A binder for this site on the Pseudomonas CdiI immunity protein domain-containing protein faced a problem of mixed chemistry. The mostly helical surface presented aliphatic and aromatic side chains among acidic and basic ones, and any polar group stripped of water on binding would need a new partner.

Target sequence: MYEYVEYVLANYFNVAIGYSEGEAVSILRVHLASNPTLFIGVRAHVKRAFGDENFSWKEALSRNDVVTFESESEAREYAQNLLWSQVLKL

Starting minibinder, 93 residues: SLEDMPPEEQEELKKMKAEAAKALIEVFRRRMKAKGIPEETREVLIALLKELLSEGPGSGVTIDIIREKFKDYDILPPNNLSEEEKEEVRRER

Computed backbone of the complex, before any changes:
Amino acid sequence: MYEYVEYVLANYFNVAIGYSEGEAVSILRVHLASNPTLFIGVRAHVKRAFGDENFSWKEALSRNDVVTFESESEAREYAQNLLWSQVLKL
Amino acid sequence: SLEDMPPEEQEELKKMKAEAAKALIEVFRRRMKAKGIPEETREVLIALLKELLSEGPGSGVTIDIIREKFKDYDILPPNNLSEEEKEEVRRER
């Protein structure tokens, strides 16, 4: 279970929140920089989730009302650009 | 807390906050302009946002604090969109 991944998807990237993608990234990065515990948790869970073959990015994005993809590879690529590259700058 | 982190991670968070604060200021600027807020008022609000963001990593600043501080200007979304508004966001993604 990757609770910090679920948290950021639900509270920053869920369409109900109303941010554009770029706005959500900027706002989240302010929160991560202002809350080291949150930053450490998010970074650890994102890294582990991308290394976990049993974790479905397609399902995670869909259940948190972020975006729905037809394939797992498209979802993974989207999540990698969003969380790995833009949020965490890895 | 921040002081419990290795020094190199503390420096990374400081750089991250500076970069993120700059980006958030630009989000505010675009949204205020789109809402028709006059330039003089926008600069006052930007100065206030910069002051809120001036504290270092671990300051406890959250988007909820920022949203509440600027609520009278309706700059950030209210965090409770209707189903129609949600569908509009989905179309943009």

All structures and binding outcomes were computed, and none was measured. Each mutant was made from, and compared with, the best design up to that point, called the parent. Substitutions always refer to the binder.

## Mutant 1: L24R and K86F

Per the model, L24R with K86F probably impaired recognition of the target severely. In the parent, L24 on helix 1 rested against target V30, and K86 on helix 4 against target V15 and A16. The mutant could not be placed reliably. Putting a charge against valine was a plausible cost, though the substitutions were not tested separately.

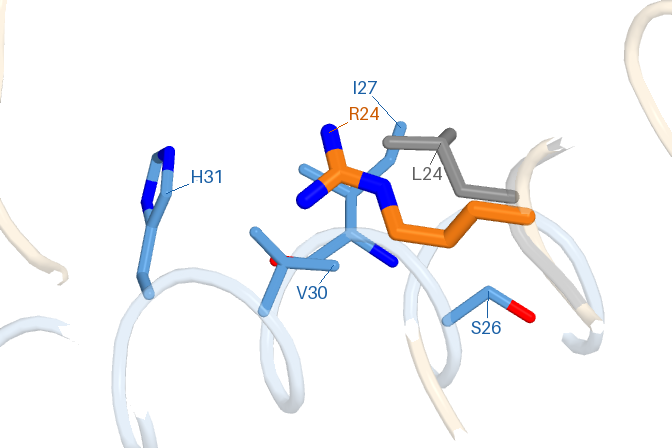
L24R overlaid on the parent's pose near target S26, I27, V30 and H31, with the old side chain gray, the new one orange and target residues blue. Only one of the repeated predictions is pictured each time, with dashes for its possible hydrogen bonds; only those that persist from model to model count as bonds in the text.

## Mutant 2: M16D and R31N

The predicted change in binding for M16D with R31N was a large decrease. Binder M16 had nestled among target R29, L32, A33 and F39, while R31 formed a salt bridge with target E23. No dependable pose emerged. Aspartate presumably suited the largely nonpolar patch poorly, and asparagine lacked arginine's charge and reach.

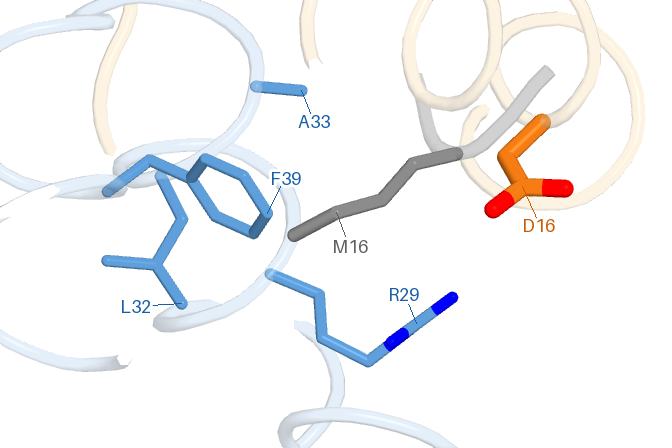
M16D overlaid on the parent's pose, with target R29, L32, A33 and F39.

## Mutant 3: I63K

The modelled grip of the I63K mutant on the target loosened. I63, on binder helix 3, had leaned on target I27. The lysine's contacts were uncertain, but its charged tip may have been unwelcome beside that hydrocarbon side chain.

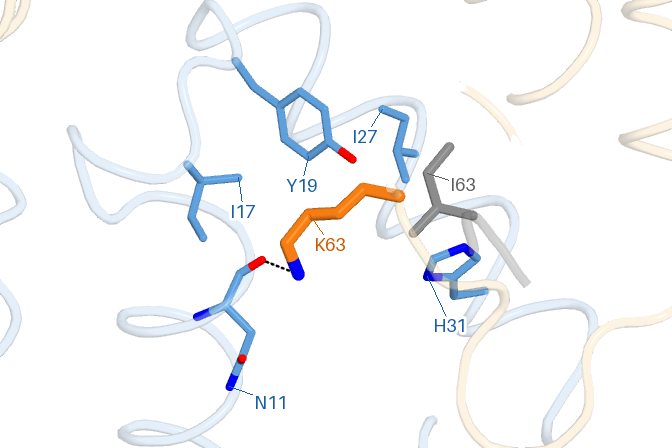
I63K with target N11, I17, Y19, I27 and H31.

## Mutant 4: L24K and G58M

As for L24K with G58M, the binder was predicted to bind far worse, and its placement was unresolved. Binder loop residue G58 had only grazed target A33 and S34. A positive charge again replaced the leucine facing target V30, suggesting the same mismatch, although losing glycine's flexibility could also have contributed.

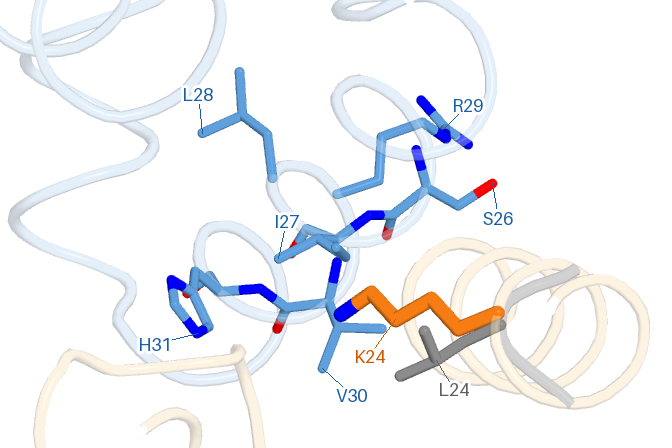
L24K overlaid on the parent's pose, with target S26 through H31.

## Mutant 5: I63V

Computed affinity went down with I63V. Valine kept isoleucine's branching and nonpolar character but was one carbon smaller, so it may have fitted less closely against target I27. Without a trustworthy pose, that remained an inference.

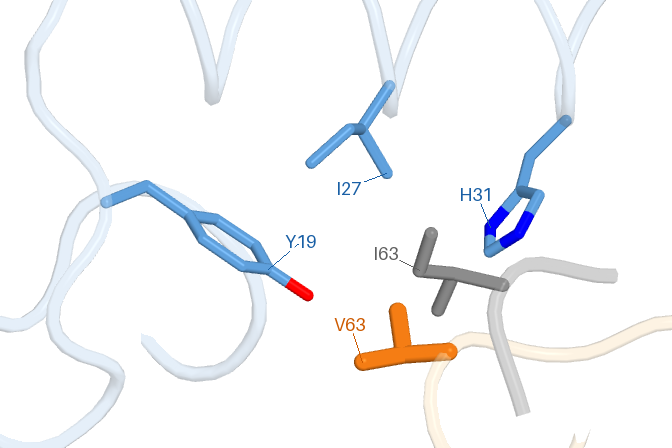
I63V overlaid on the parent's pose, with target Y19, I27 and H31.

## Mutant 6: G58A

Set against the parent, G58A was about equal in predicted binding. Glycine had brushed target A33 and S34, and alanine brushed only S34. This loop position seemed to accept a methyl group without profiting from it, and the parent was retained.

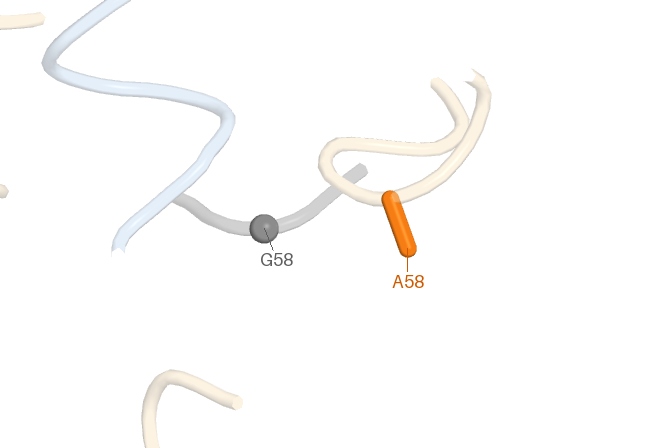
G58A with the parent overlaid on the new pose and no target residue close enough to draw.

## Mutant 7: L24Y

According to the model, L24Y probably impaired recognition of the target. No reliable pose showed what replaced leucine's contact with target V30. Together with the arginine and lysine mutants, this single substitution suggested that the position preferred a compact aliphatic side chain to a longer one with a polar end.

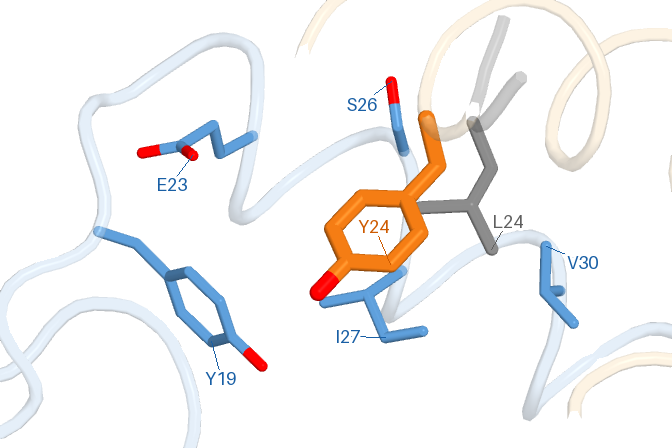
L24Y with target Y19, E23, S26, I27 and V30.

## Mutant 8: E19W and N79V

For E19W with N79V, computed binding decreased sharply. Binder E19, on helix 1, had formed a salt bridge with target R29, whereas binder loop residue N79 only skimmed target A16 and I17. The new arrangement was uncertain. Tryptophan could not preserve the charge pair, a likely penalty, but valine's share was unknown.

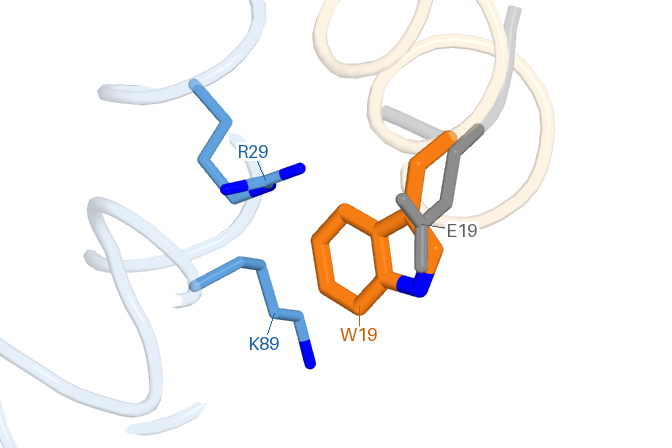
E19W with target R29 and K89.

## Mutant 9: K17W

The predicted grip of the K17W mutant tightened greatly, and it became the parent. Lysine on helix 1 had contacted target A33, while tryptophan spread across target V30, A33 and S34. Its broad ring probably covered these small side chains better than a flexible lysine could.

Elsewhere, binder R31 gained a hydrogen bond to the backbone of target G18, and the backbones of binder S59 and V61 bonded to target S34. Binder L2 lost its packing against target P36.

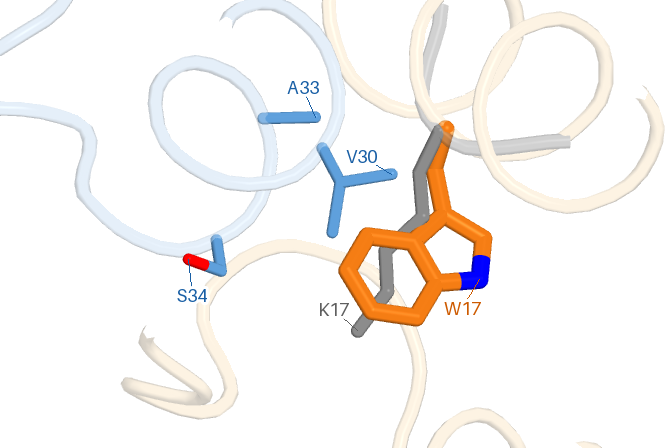
K17W with target V30, A33 and S34.

## Mutant 10: R93V

With R93V, the binder ended up binding worse in the prediction. The terminal arginine had donated hydrogen bonds to the backbone of target F13, Y19 and V66. Valine, whose side chain has no donor, merely grazed target L38, which probably explained the decline. Binder S59, L81 and K86 also lost contacts with target S34, G18 and V15, respectively.

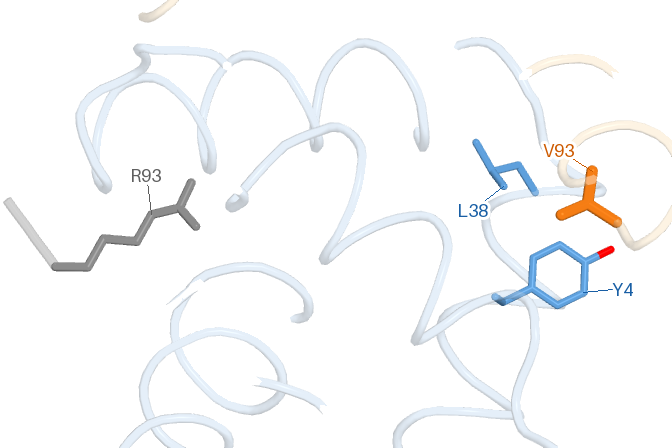
R93V with the parent overlaid on the new pose, near target Y4 and L38.

## Mutant 11: R90G

Predicted affinity fell with R90G. On helix 4, arginine had lain against target V15 and paired with target D65, apparently making use of both its hydrocarbon stem and its charge. Glycine made no lasting contact and may have weakened the helix. The same secondary contacts disappeared as with R93V.

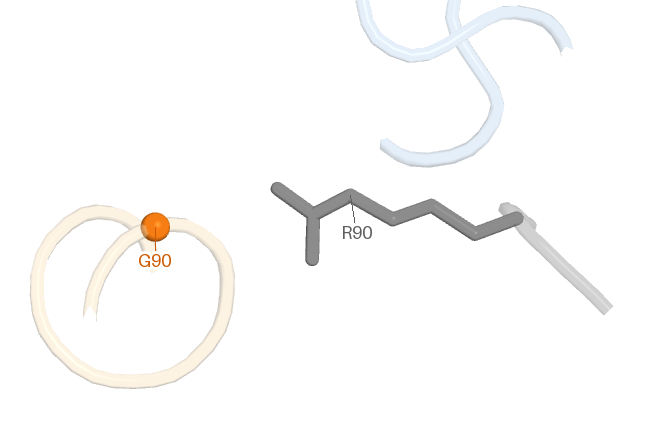
R90G with the parent overlaid on the new pose and no target residue within drawing range.

## Mutant 12: L2D and E92L

Compared with the parent, the L2D and E92L mutant was far inferior in modelled binding. Binder L2, in the opening loop, and E92, on helix 4, had scarcely reached target P36 and S20, respectively, and neither replacement held a contact. Binder L81 lost its packing against target A16 and G18, and binder S59 its bond to target S34. The faint original contacts did not explain so large a drop.

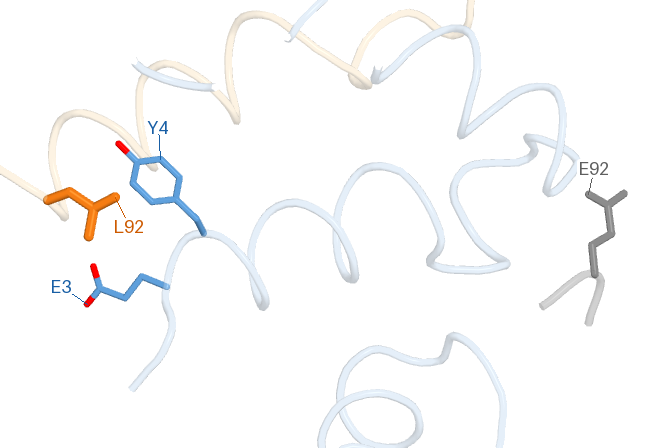
E92L with the parent overlaid on the new pose, near target E3 and Y4.

## Mutant 13: K86R

Per the model, K86R probably left recognition of the target intact. Arginine lay against target V15 and A16 as lysine had, suggesting that either long stem served. Binder W17 lost its contact with target V30 at no evident cost. The substitution was not carried forward.

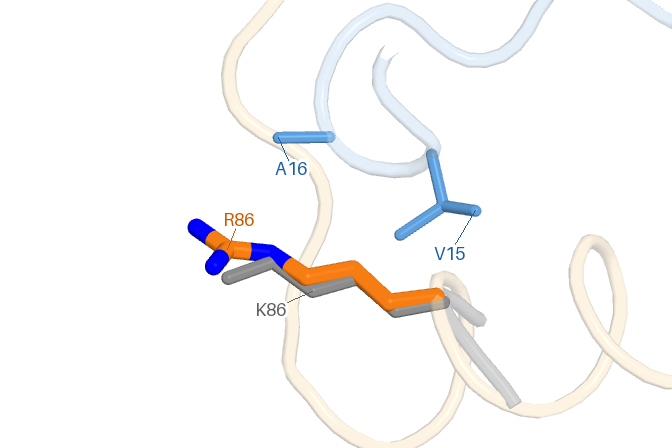
K86R with target V15 and A16.

## Mutant 14: I63P and N79G

The computed change in binding for I63P with N79G was a large increase, and both passed into the parent. Proline kept isoleucine's contact with target I27 and added target Y12 and H31. Its compact ring may have fitted this patch in a way that lysine and valine could not.

Binder G79 remained at the fringe of target A16 and I17, but nearby binder L81 gained a backbone hydrogen bond with target A16, perhaps because glycine let the loop adjust. Binder L24 also reached target I27. Neither substitution could be credited alone.

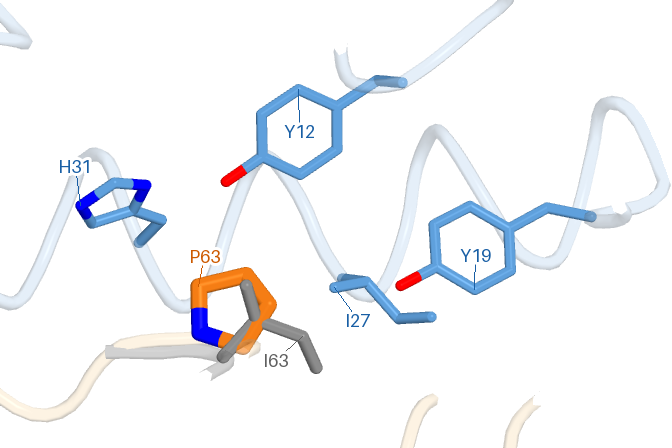
I63P with target Y12, Y19, I27 and H31.

## Mutant 15: L13V

The expected grip of the L13V mutant neither tightened nor loosened appreciably. Leucine on helix 1 had touched target P36 and F39, and valine kept F39 while trading P36 for A33. One nonpolar contact seemingly compensated for another, and the parent kept L13.

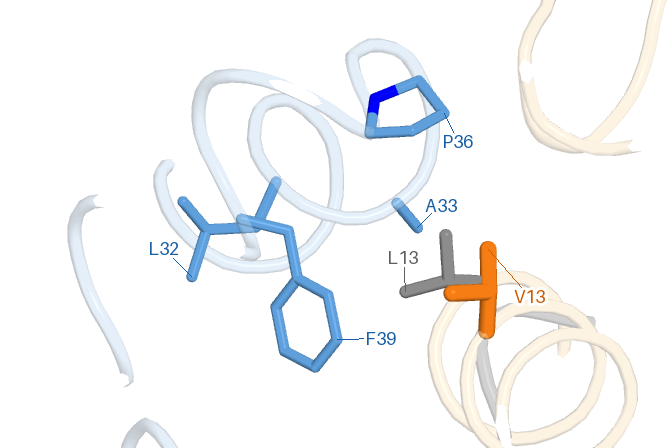
L13V with target L32, A33, P36 and F39.

## Mutant 16: E9D and A21T

As for E9D with A21T, the binder was predicted to bind better, and both helix 1 substitutions were kept. Aspartate preserved glutamate's salt bridge with target R43, and threonine, like alanine, hardly met target V30. Binder M16 picked up packing against target L32, a contact also seen in the starting design. A small shift of the helix was possible, but the contacts did not clearly explain the gain or assign it to either substitution.

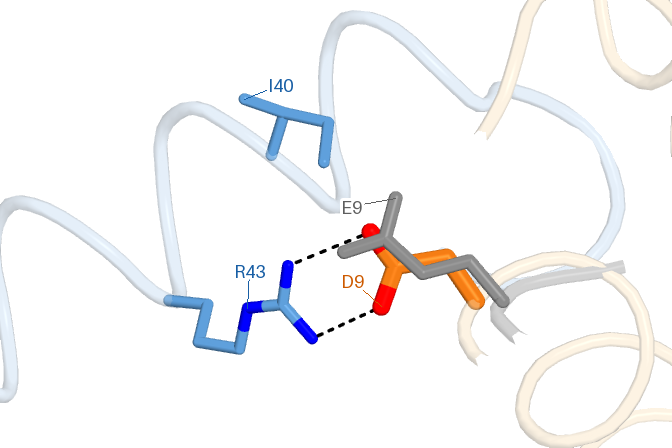
E9D with target I40 and R43.

## The resulting design

The best design carried E9D, K17W, A21T, I63P and N79G, and was predicted to bind far better than the start, with a confidently modelled interface.

Final sequence: SLEDMPPEDQEELKKMWAEATKALIEVFRRRMKAKGIPEETREVLIALLKELLSEGPGSGVTPDIIREKFKDYDILPPGNLSEEEKEEVRRER

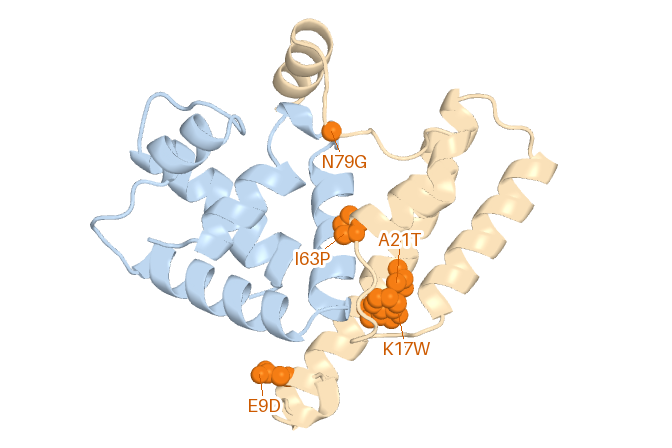
The final complex, with the target pale blue, the binder pale orange and side chains that differ from the start as orange spheres.

## What the target wanted

The predictions favored a nonpolar face on binder helix 1, with L13, M16, A20 and L24 covering the target surface around I27, V30, A33 and F39. A broad aromatic ring at binder position 17 gave the only improvement traced to a single substitution. Complementary charges bordered this face, with binder D9 and E12 paired to target R43, binder E19 to target R29, and binder R31 to target E23.

Beyond that helix, the predictions favored binder P63 against target Y12, I27 and H31, in combination with G79, and loops whose backbones bonded to target A16, A33 and S34. Arginine suited binder position 90, beside target V15 and D65, and position 93, where it reached the target backbone.

G58A, K86R and L13V made little predicted difference. The substitutions to avoid were tyrosine at binder position 24, lysine or valine at 63, glycine at 90 and valine at 93. Paired substitutions also argued, less directly, against placing charges at 16 or 24, removing the salt bridges at 19 or 31, and assuming that peripheral positions such as 2 and 92 were free to change.